# A nanobody on the helical face of a zeta toxin domain

The surface covered by this nanobody is a mostly helical patch of a bacterial zeta toxin domain-containing protein, where leucines and alanines lie among basic side chains. All structures and binding outcomes described here come from computation, and none has been measured.

Target: MPARAPKPRHPTVVVIAGPNGAGKSTAAPYLLKDALGILEFVNADQIAVGLSAYAPETVAFEAGRVMLQRLRTLASARVSFAFESTLASRSFALFLARCKAHGYQVHIYYVALPSAELAAQRVALRVKLGGHNIPPDDIARRFQRSLHNLFVLYLPLADRWRVLDNASGTLTSIASGTAHRTYIEDRDKWLNLQRLGQ

Starting nanobody: QVQLQESGGGLVQPGGSLRLSCAASGSDIIFGIMGWYRQPPGKQREWVATILTDGSTDYADSVKGRFAISRDNAKNTVYLQMNDLKPEDTAVYYCNARRGARRSWGQGTQVTVSS

Here is the predicted structure of the unmutated complex.
Amino acid sequence: MPARAPKPRHPTVVVIAGPNGAGKSTAAPYLLKDALGILEFVNADQIAVGLSAYAPETVAFEAGRVMLQRLRTLASARVSFAFESTLASRSFALFLARCKAHGYQVHIYYVALPSAELAAQRVALRVKLGGHNIPPDDIARRFQRSLHNLFVLYLPLADRWRVLDNASGTLTSIASGTAHRTYIEDRDKWLNLQRLGQ
Amino acid sequence: QVQLQESGGGLVQPGGSLRLSCAASGSDIIFGIMGWYRQPPGKQREWVATILTDGSTDYADSVKGRFAISRDNAKNTVYLQMNDLKPEDTAVYYCNARRGARRSWGQGTQVTVSS
């Protein structure tokens, strides 16, 4: 039963991204079903609720810091993992760049909405159904910042990426790419997202 | 295709300083991620520092507080200021440019820290 030592595999970090209200948590199992070896899934919204169940929006900064520390622990163990983020924070860009420097593959799935108004409507419905609240001005600001950071910071980091539309509740592909190639499936939606992230 | 050329290496005593430069050339150079790596004698190449397009930086624990990475986009040049050098910093230092999985490496510059 002696086995030959296996060659090290490139561990993978998968980012499930998109603005508040995009349906990231609902989309994640579908998007990850073919991602072998993902051992952990980390969600900052659940960390914020754990820090302050009454007003999780008041501890968003602390939740982000706790999330980054957990992600660094997973990366140091060289396991494959996934996490969920709006990418409105630039802090995950440095984390992902460090992962790549240590041999990780970075995959990004961005679940998009066509407007900040739809994002706000989706969050408002979630709050009425018992979800946590996010102030409307924060939703709009994070919506724009998420898209801006996607195009300027996060897509250049990705080894593979895909941007999907979820306006209807059914995921459809807008664009995808690798290190050196972009494939656009819906040009009008792609151009709209680029404009919204300006 | 971007080409990278390192310079500024040399022999220095412990506690000394060096500044490495990495000049980038080639058509249509738009930098995503720039970084420095080093390969100590007999060891694997290891990451040292990273600088992103927005100027944010990150460092390996072994050099944090002693090394500083910076970039001059007008000159297409990245720098590594190395202070308080130690014998353990002896290595060939490589500049790296990266966009997605595509990587370009320089030829390297030798840094030797020796009494």

Residues are numbered sequentially along each chain, not by an antibody scheme. Every change is in the binder, and each mutant is built from, and compared with, the current lead.

## CDR2 and the helix around target Leu94

The first mutant combines L52M, S56R, T57N and R99K. Binder Leu52 rests on target Ala93 and Leu94, Ser56 on Leu94, while Thr57 and Arg99 only graze the target. In this binder, the set is predicted to reduce binding sharply. No reliable complex emerges. An arginine near the target's Arg90 may be repelled, but no change is isolated.

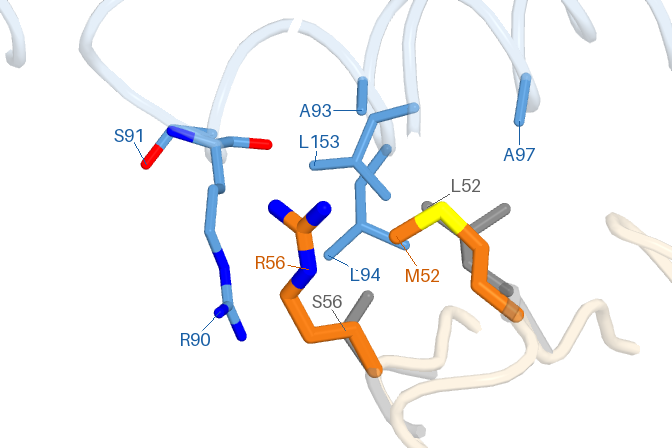
L52M and S56R near target Arg90, Ala93 and Leu94, with old side chains gray, new ones orange and target residues blue. The close-ups each come from a single predicted structure, whose polar contacts are dashed; a bond that most other predictions lack is treated as absent in the text.

T50L and L52Y replace a threonine that brushes target Ala97 and the same leucine. One would expect this mutant to bind far more weakly than the current lead. Its placement is uncertain, perhaps because two larger side chains crowd the helix.

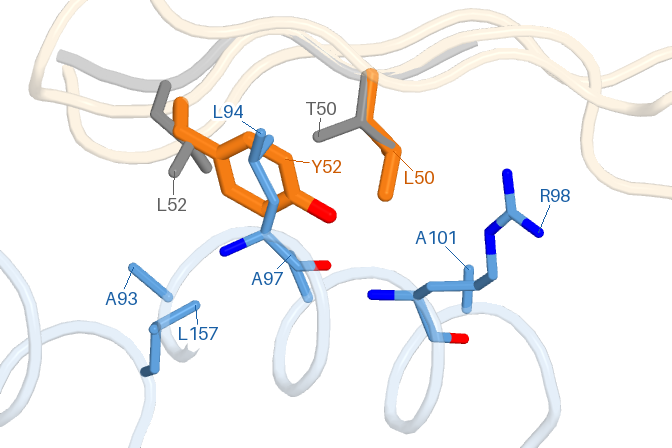
L52Y and T50L beside target Ala93, Leu94 and Ala97.

## The rim around target Pro156

Next come F31L, T53I, R99W and A101S. Binder Phe31 has no lasting contact; Thr53 skims target Val152 and Leu153, Arg99 skims Pro156 and Ala179, and Ala101 skims Asp159. Together they may render the binder more potent, and all four are carried forward. The pose shifts: Ser101 hydrogen-bonds to target Trp161, and binder Ile33 and Leu52 gain target Leu153. Binder Asp54 leaves that leucine, and binder Arg98 loses its packing and hydrogen bond with target Lys100. Better nonpolar burial could explain the gain, though no single change can claim it.

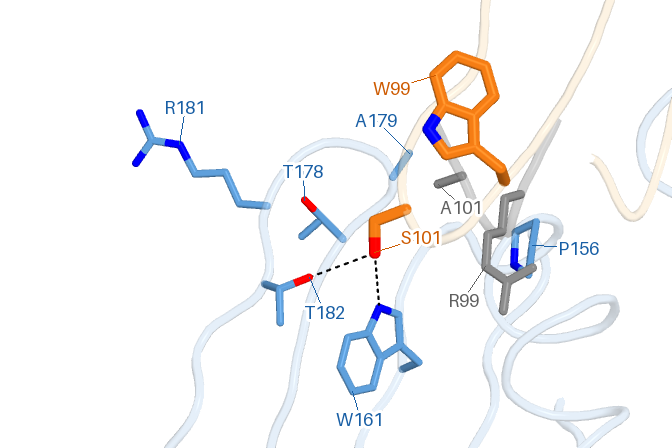
A101S and R99W near target Pro156, Trp161 and Ala179.

## The target's leucine pair and flanking arginines

I33F and D58S alter binder Ile33, which lies against target Leu153 and Leu157, and Asp58, which forms a salt bridge with target Arg98. The modelled interface is likely much poorer than the current lead's. No dependable pose remains; ring bulk, the missing charge or both could be responsible.

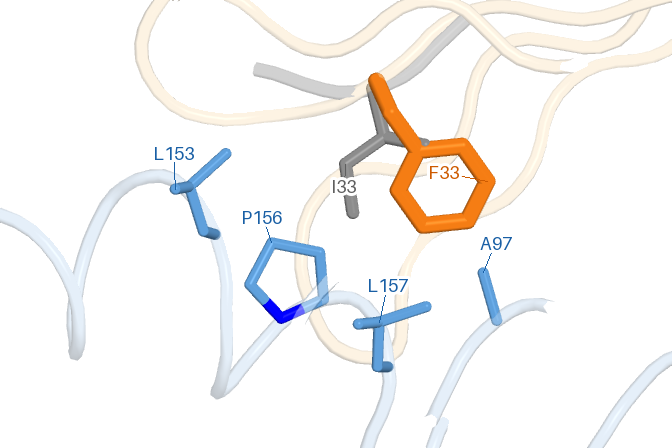
I33F beside target Leu153 and Leu157.

I33E alone puts an acid in place of the isoleucine on those two leucines. In the prediction, it seems to strongly disfavor complex formation. The binder finds no settled position, plausibly because leucines cannot compensate a carboxylate for lost water.

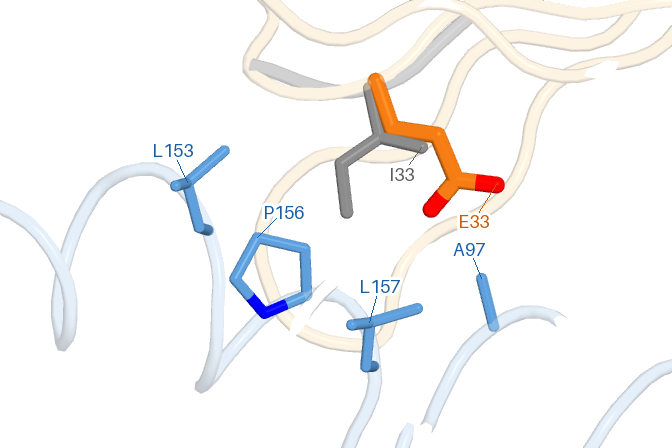
I33E among target Leu153, Pro156 and Leu157.

I33K brings the opposite charge to the same leucine contact. In this binder, it is predicted to reduce binding greatly. Again no trustworthy complex forms. That both charges fare alike suggests a need for nonpolar packing.

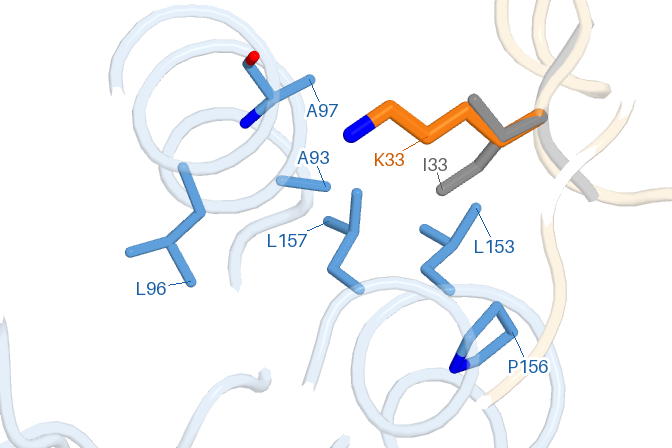
I33K near target Ala97, Leu153 and Leu157.

D54T, D58T, Y59K and G100P come together. Binder Asp54 and Asp58 pair with target Arg90 and Arg98 respectively, the Tyr59 backbone hydrogen-bonds to that Arg98, and Gly100 grazes target Leu155 and Pro156. One would expect far weaker binding than with the current lead. The pose is unresolved. Losing two salt bridges is a plausible cause, though proline could also strain CDR3.

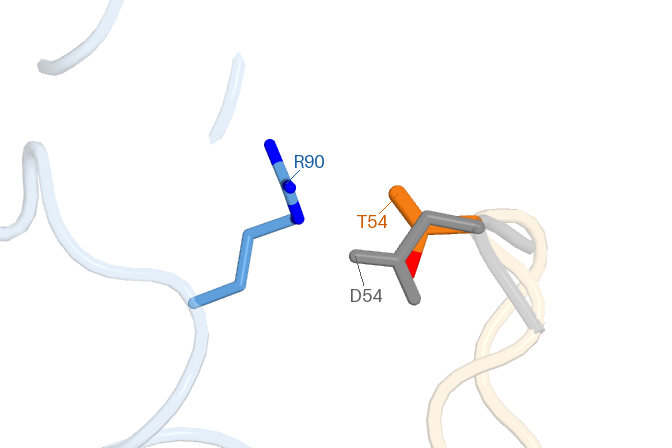
D54T beside target Arg90.

## CDR1, CDR3 and the edges of the patch

Another mutant carries I29Y, G32P, I33T and R102V. Binder Ile29 has no stable partner, Gly32 brushes target Val152 and Leu153, Ile33 covers the leucine pair, and Arg102 brushes target Ala179. The changes may render the binder much less potent. No credible complex is found; threonine could weaken the nonpolar contact, or proline distort CDR1.

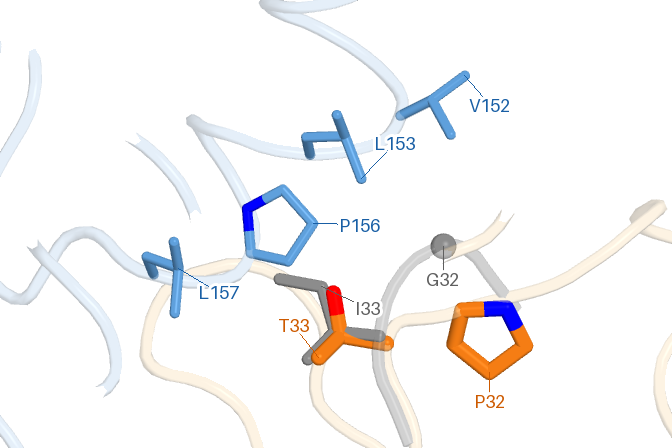
I33T and G32P near target Val152, Leu153 and Leu157.

D28S removes an acid that makes no persistent target contact. The computed interface is likely better than the current lead's, and the change is kept. Ser28 is equally detached. Elsewhere, binder Leu52 loses target Leu153 and binder Arg103 approaches target Lys100, a like charge. These contacts do not explain the gain.

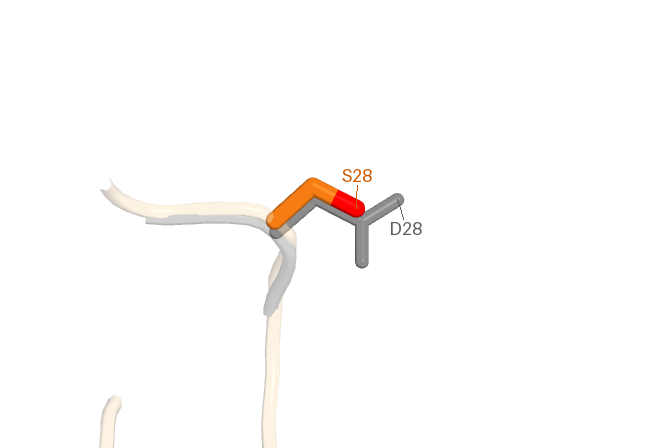
D28S, with no target residue close enough to be drawn.

I29F and R102G replace an isoleucine without a regular partner and the arginine skimming target Ala179. Relative to the current lead, the pair seems to strongly favor the predicted complex, and both are retained. Phe29 still lacks steady contact, and Gly102 only skims Ala179. An effect on loop shape is conceivable, but the contacts reveal no cause.

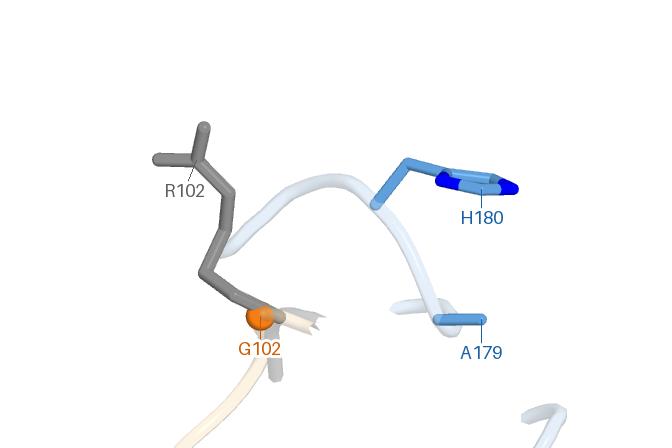
R102G near target Ala179 and His180.

I33D and R103Y change the isoleucine on the leucine pair and the arginine near target Lys100. In this binder, they are predicted to reduce binding severely. No pose is convincing. Any relief of charge repulsion is probably outweighed by another acid at position 33.

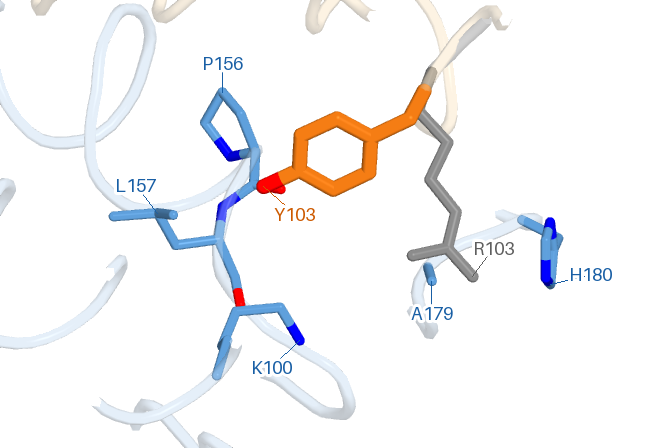
R103Y near target Lys100, Pro156 and His180.

G32I, L52Y, S56L and S101T follow. Binder Gly32 grazes target Val152 and Leu153; Leu52 meets Ala93, Leu94 and, once more, Leu153; Ser56 meets Leu94; and Ser101 now hydrogen-bonds to target Thr182. One would expect this mutant to bind far more weakly. It has no reliable placement. Tyr52 is a recurring suspect, although all four changes add bulk.

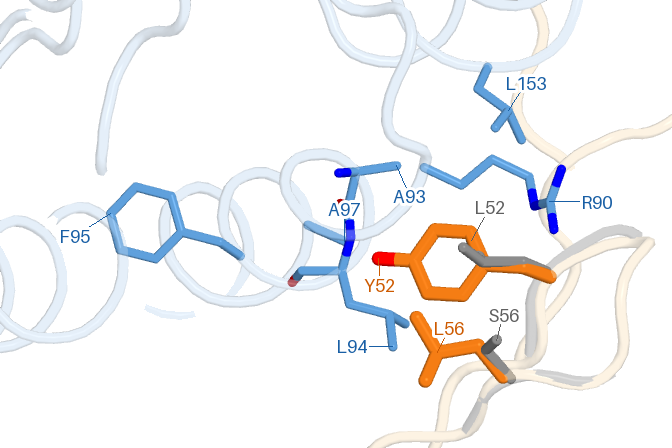
L52Y and S56L near target Ala93, Leu94 and Leu153.

I30Y enlarges a residue in light contact with target Val152. It may render the binder less potent than the current lead. Tyr30 keeps no steady contact, so losing that small nonpolar touch may account for the decline.

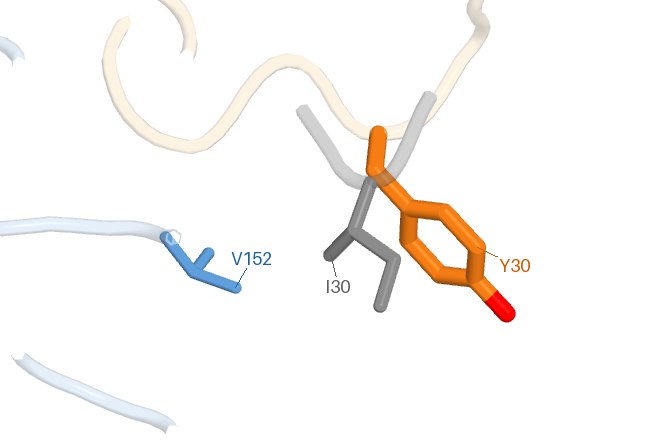
I30Y beside target Val152.

## CDR2 and the surroundings of target Arg90

D54E and S56M lengthen the aspartate salt-bridged to target Arg90 and the serine on target Leu94. The modelled interface is likely better, and this mutant becomes the current lead. Glu54 lies against Arg90 without the salt bridge, while Met56 reaches both Arg90 and Leu94. Longer side chains may fit this edge better.

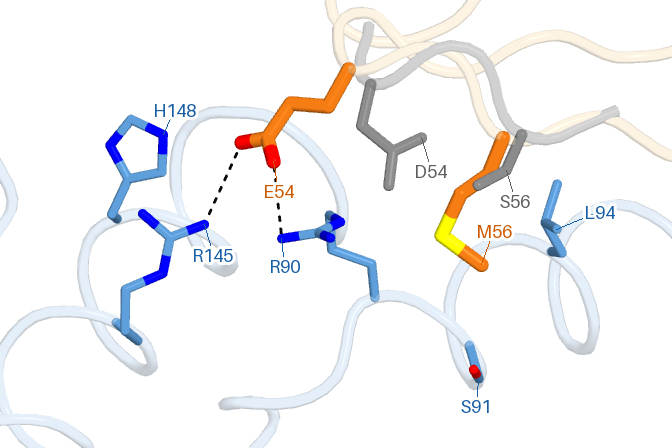
D54E and S56M near target Arg90 and Leu94.

I33R and L52N replace the two aliphatic residues that together cover target Ala93, Leu94, Leu153 and Leu157. They seem to strongly disfavor the computed complex. No firm pose appears, consistent with the cost of burying polar groups on a nonpolar surface.

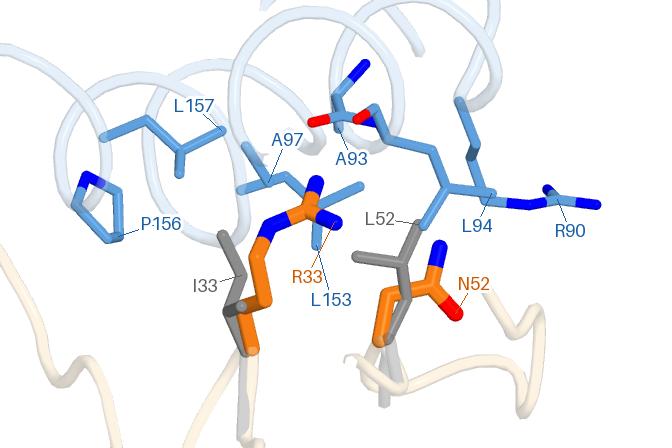
L52N and I33R near target Leu94, Leu153 and Leu157.

M56S reverts the methionine lying on target Arg90 and Leu94. In this binder, it is predicted to leave binding about the same, and the current lead keeps Met56. Ser56 contacts only Leu94, while binder Arg98 gains a hydrogen bond to the backbone of target Pro156. Methionine thus looks dispensable, which points to Glu54 as the source of the earlier gain.

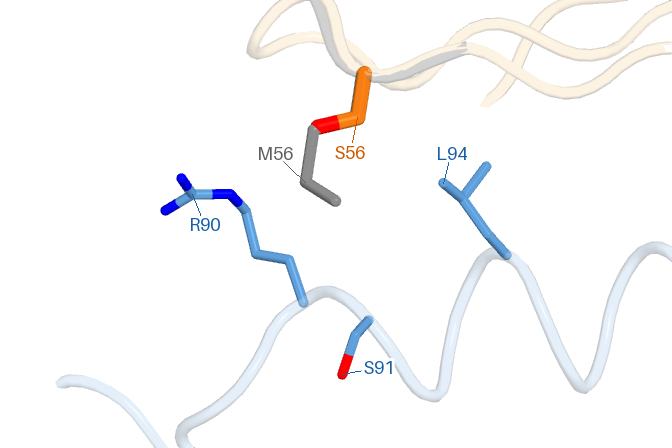
M56S beside target Arg90 and Leu94.

T57D puts a charge in place of a threonine that just brushes target Leu94. One would expect it to bind far more weakly than the current lead. Asp57 makes the same faint contact, which leaves so large a loss unexplained.

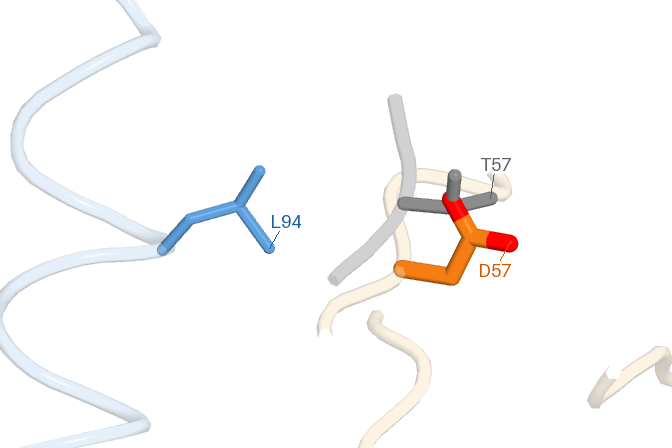
T57D beside target Leu94.

## The whole interface

The best design carries D28S, I29F, F31L, T53I, D54E, S56M, R99W, A101S and R102G. It has a confidently modelled interface and is predicted to bind far better than the starting nanobody.

Final nanobody: QVQLQESGGGLVQPGGSLRLSCAASGSSFILGIMGWYRQPPGKQREWVATILIEGMTDYADSVKGRFAISRDNAKNTVYLQMNDLKPEDTAVYYCNARWGSGRSWGQGTQVTVSS

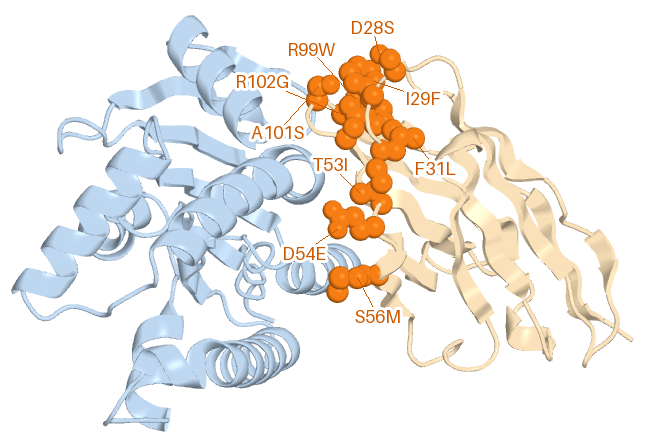
The final complex, with the target pale blue, the binder pale orange and side chains that differ from the start as orange spheres.

The predictions favor an aliphatic center: binder Ile33 on target Leu153 and Leu157, and Leu52 on target Ala93, Leu94 and Leu153. Either charge at position 33 is strongly disfavored, and every replacement of Leu52 fares badly, though always alongside other changes.

Around this center, the favored design keeps acids facing the target's arginines, with Glu54 against Arg90 and Asp58 salt-bridged to Arg98. The binder's Tyr59 backbone also bonds to target Arg98, and its unvaried Trp47 covers target Arg98, Ala101 and His102. Position 56 accepts serine or methionine. At the margins, the predictions favor Ser28 and the pairing of Phe29 with Gly102, and they argue against tyrosine at 30 and aspartate at 57.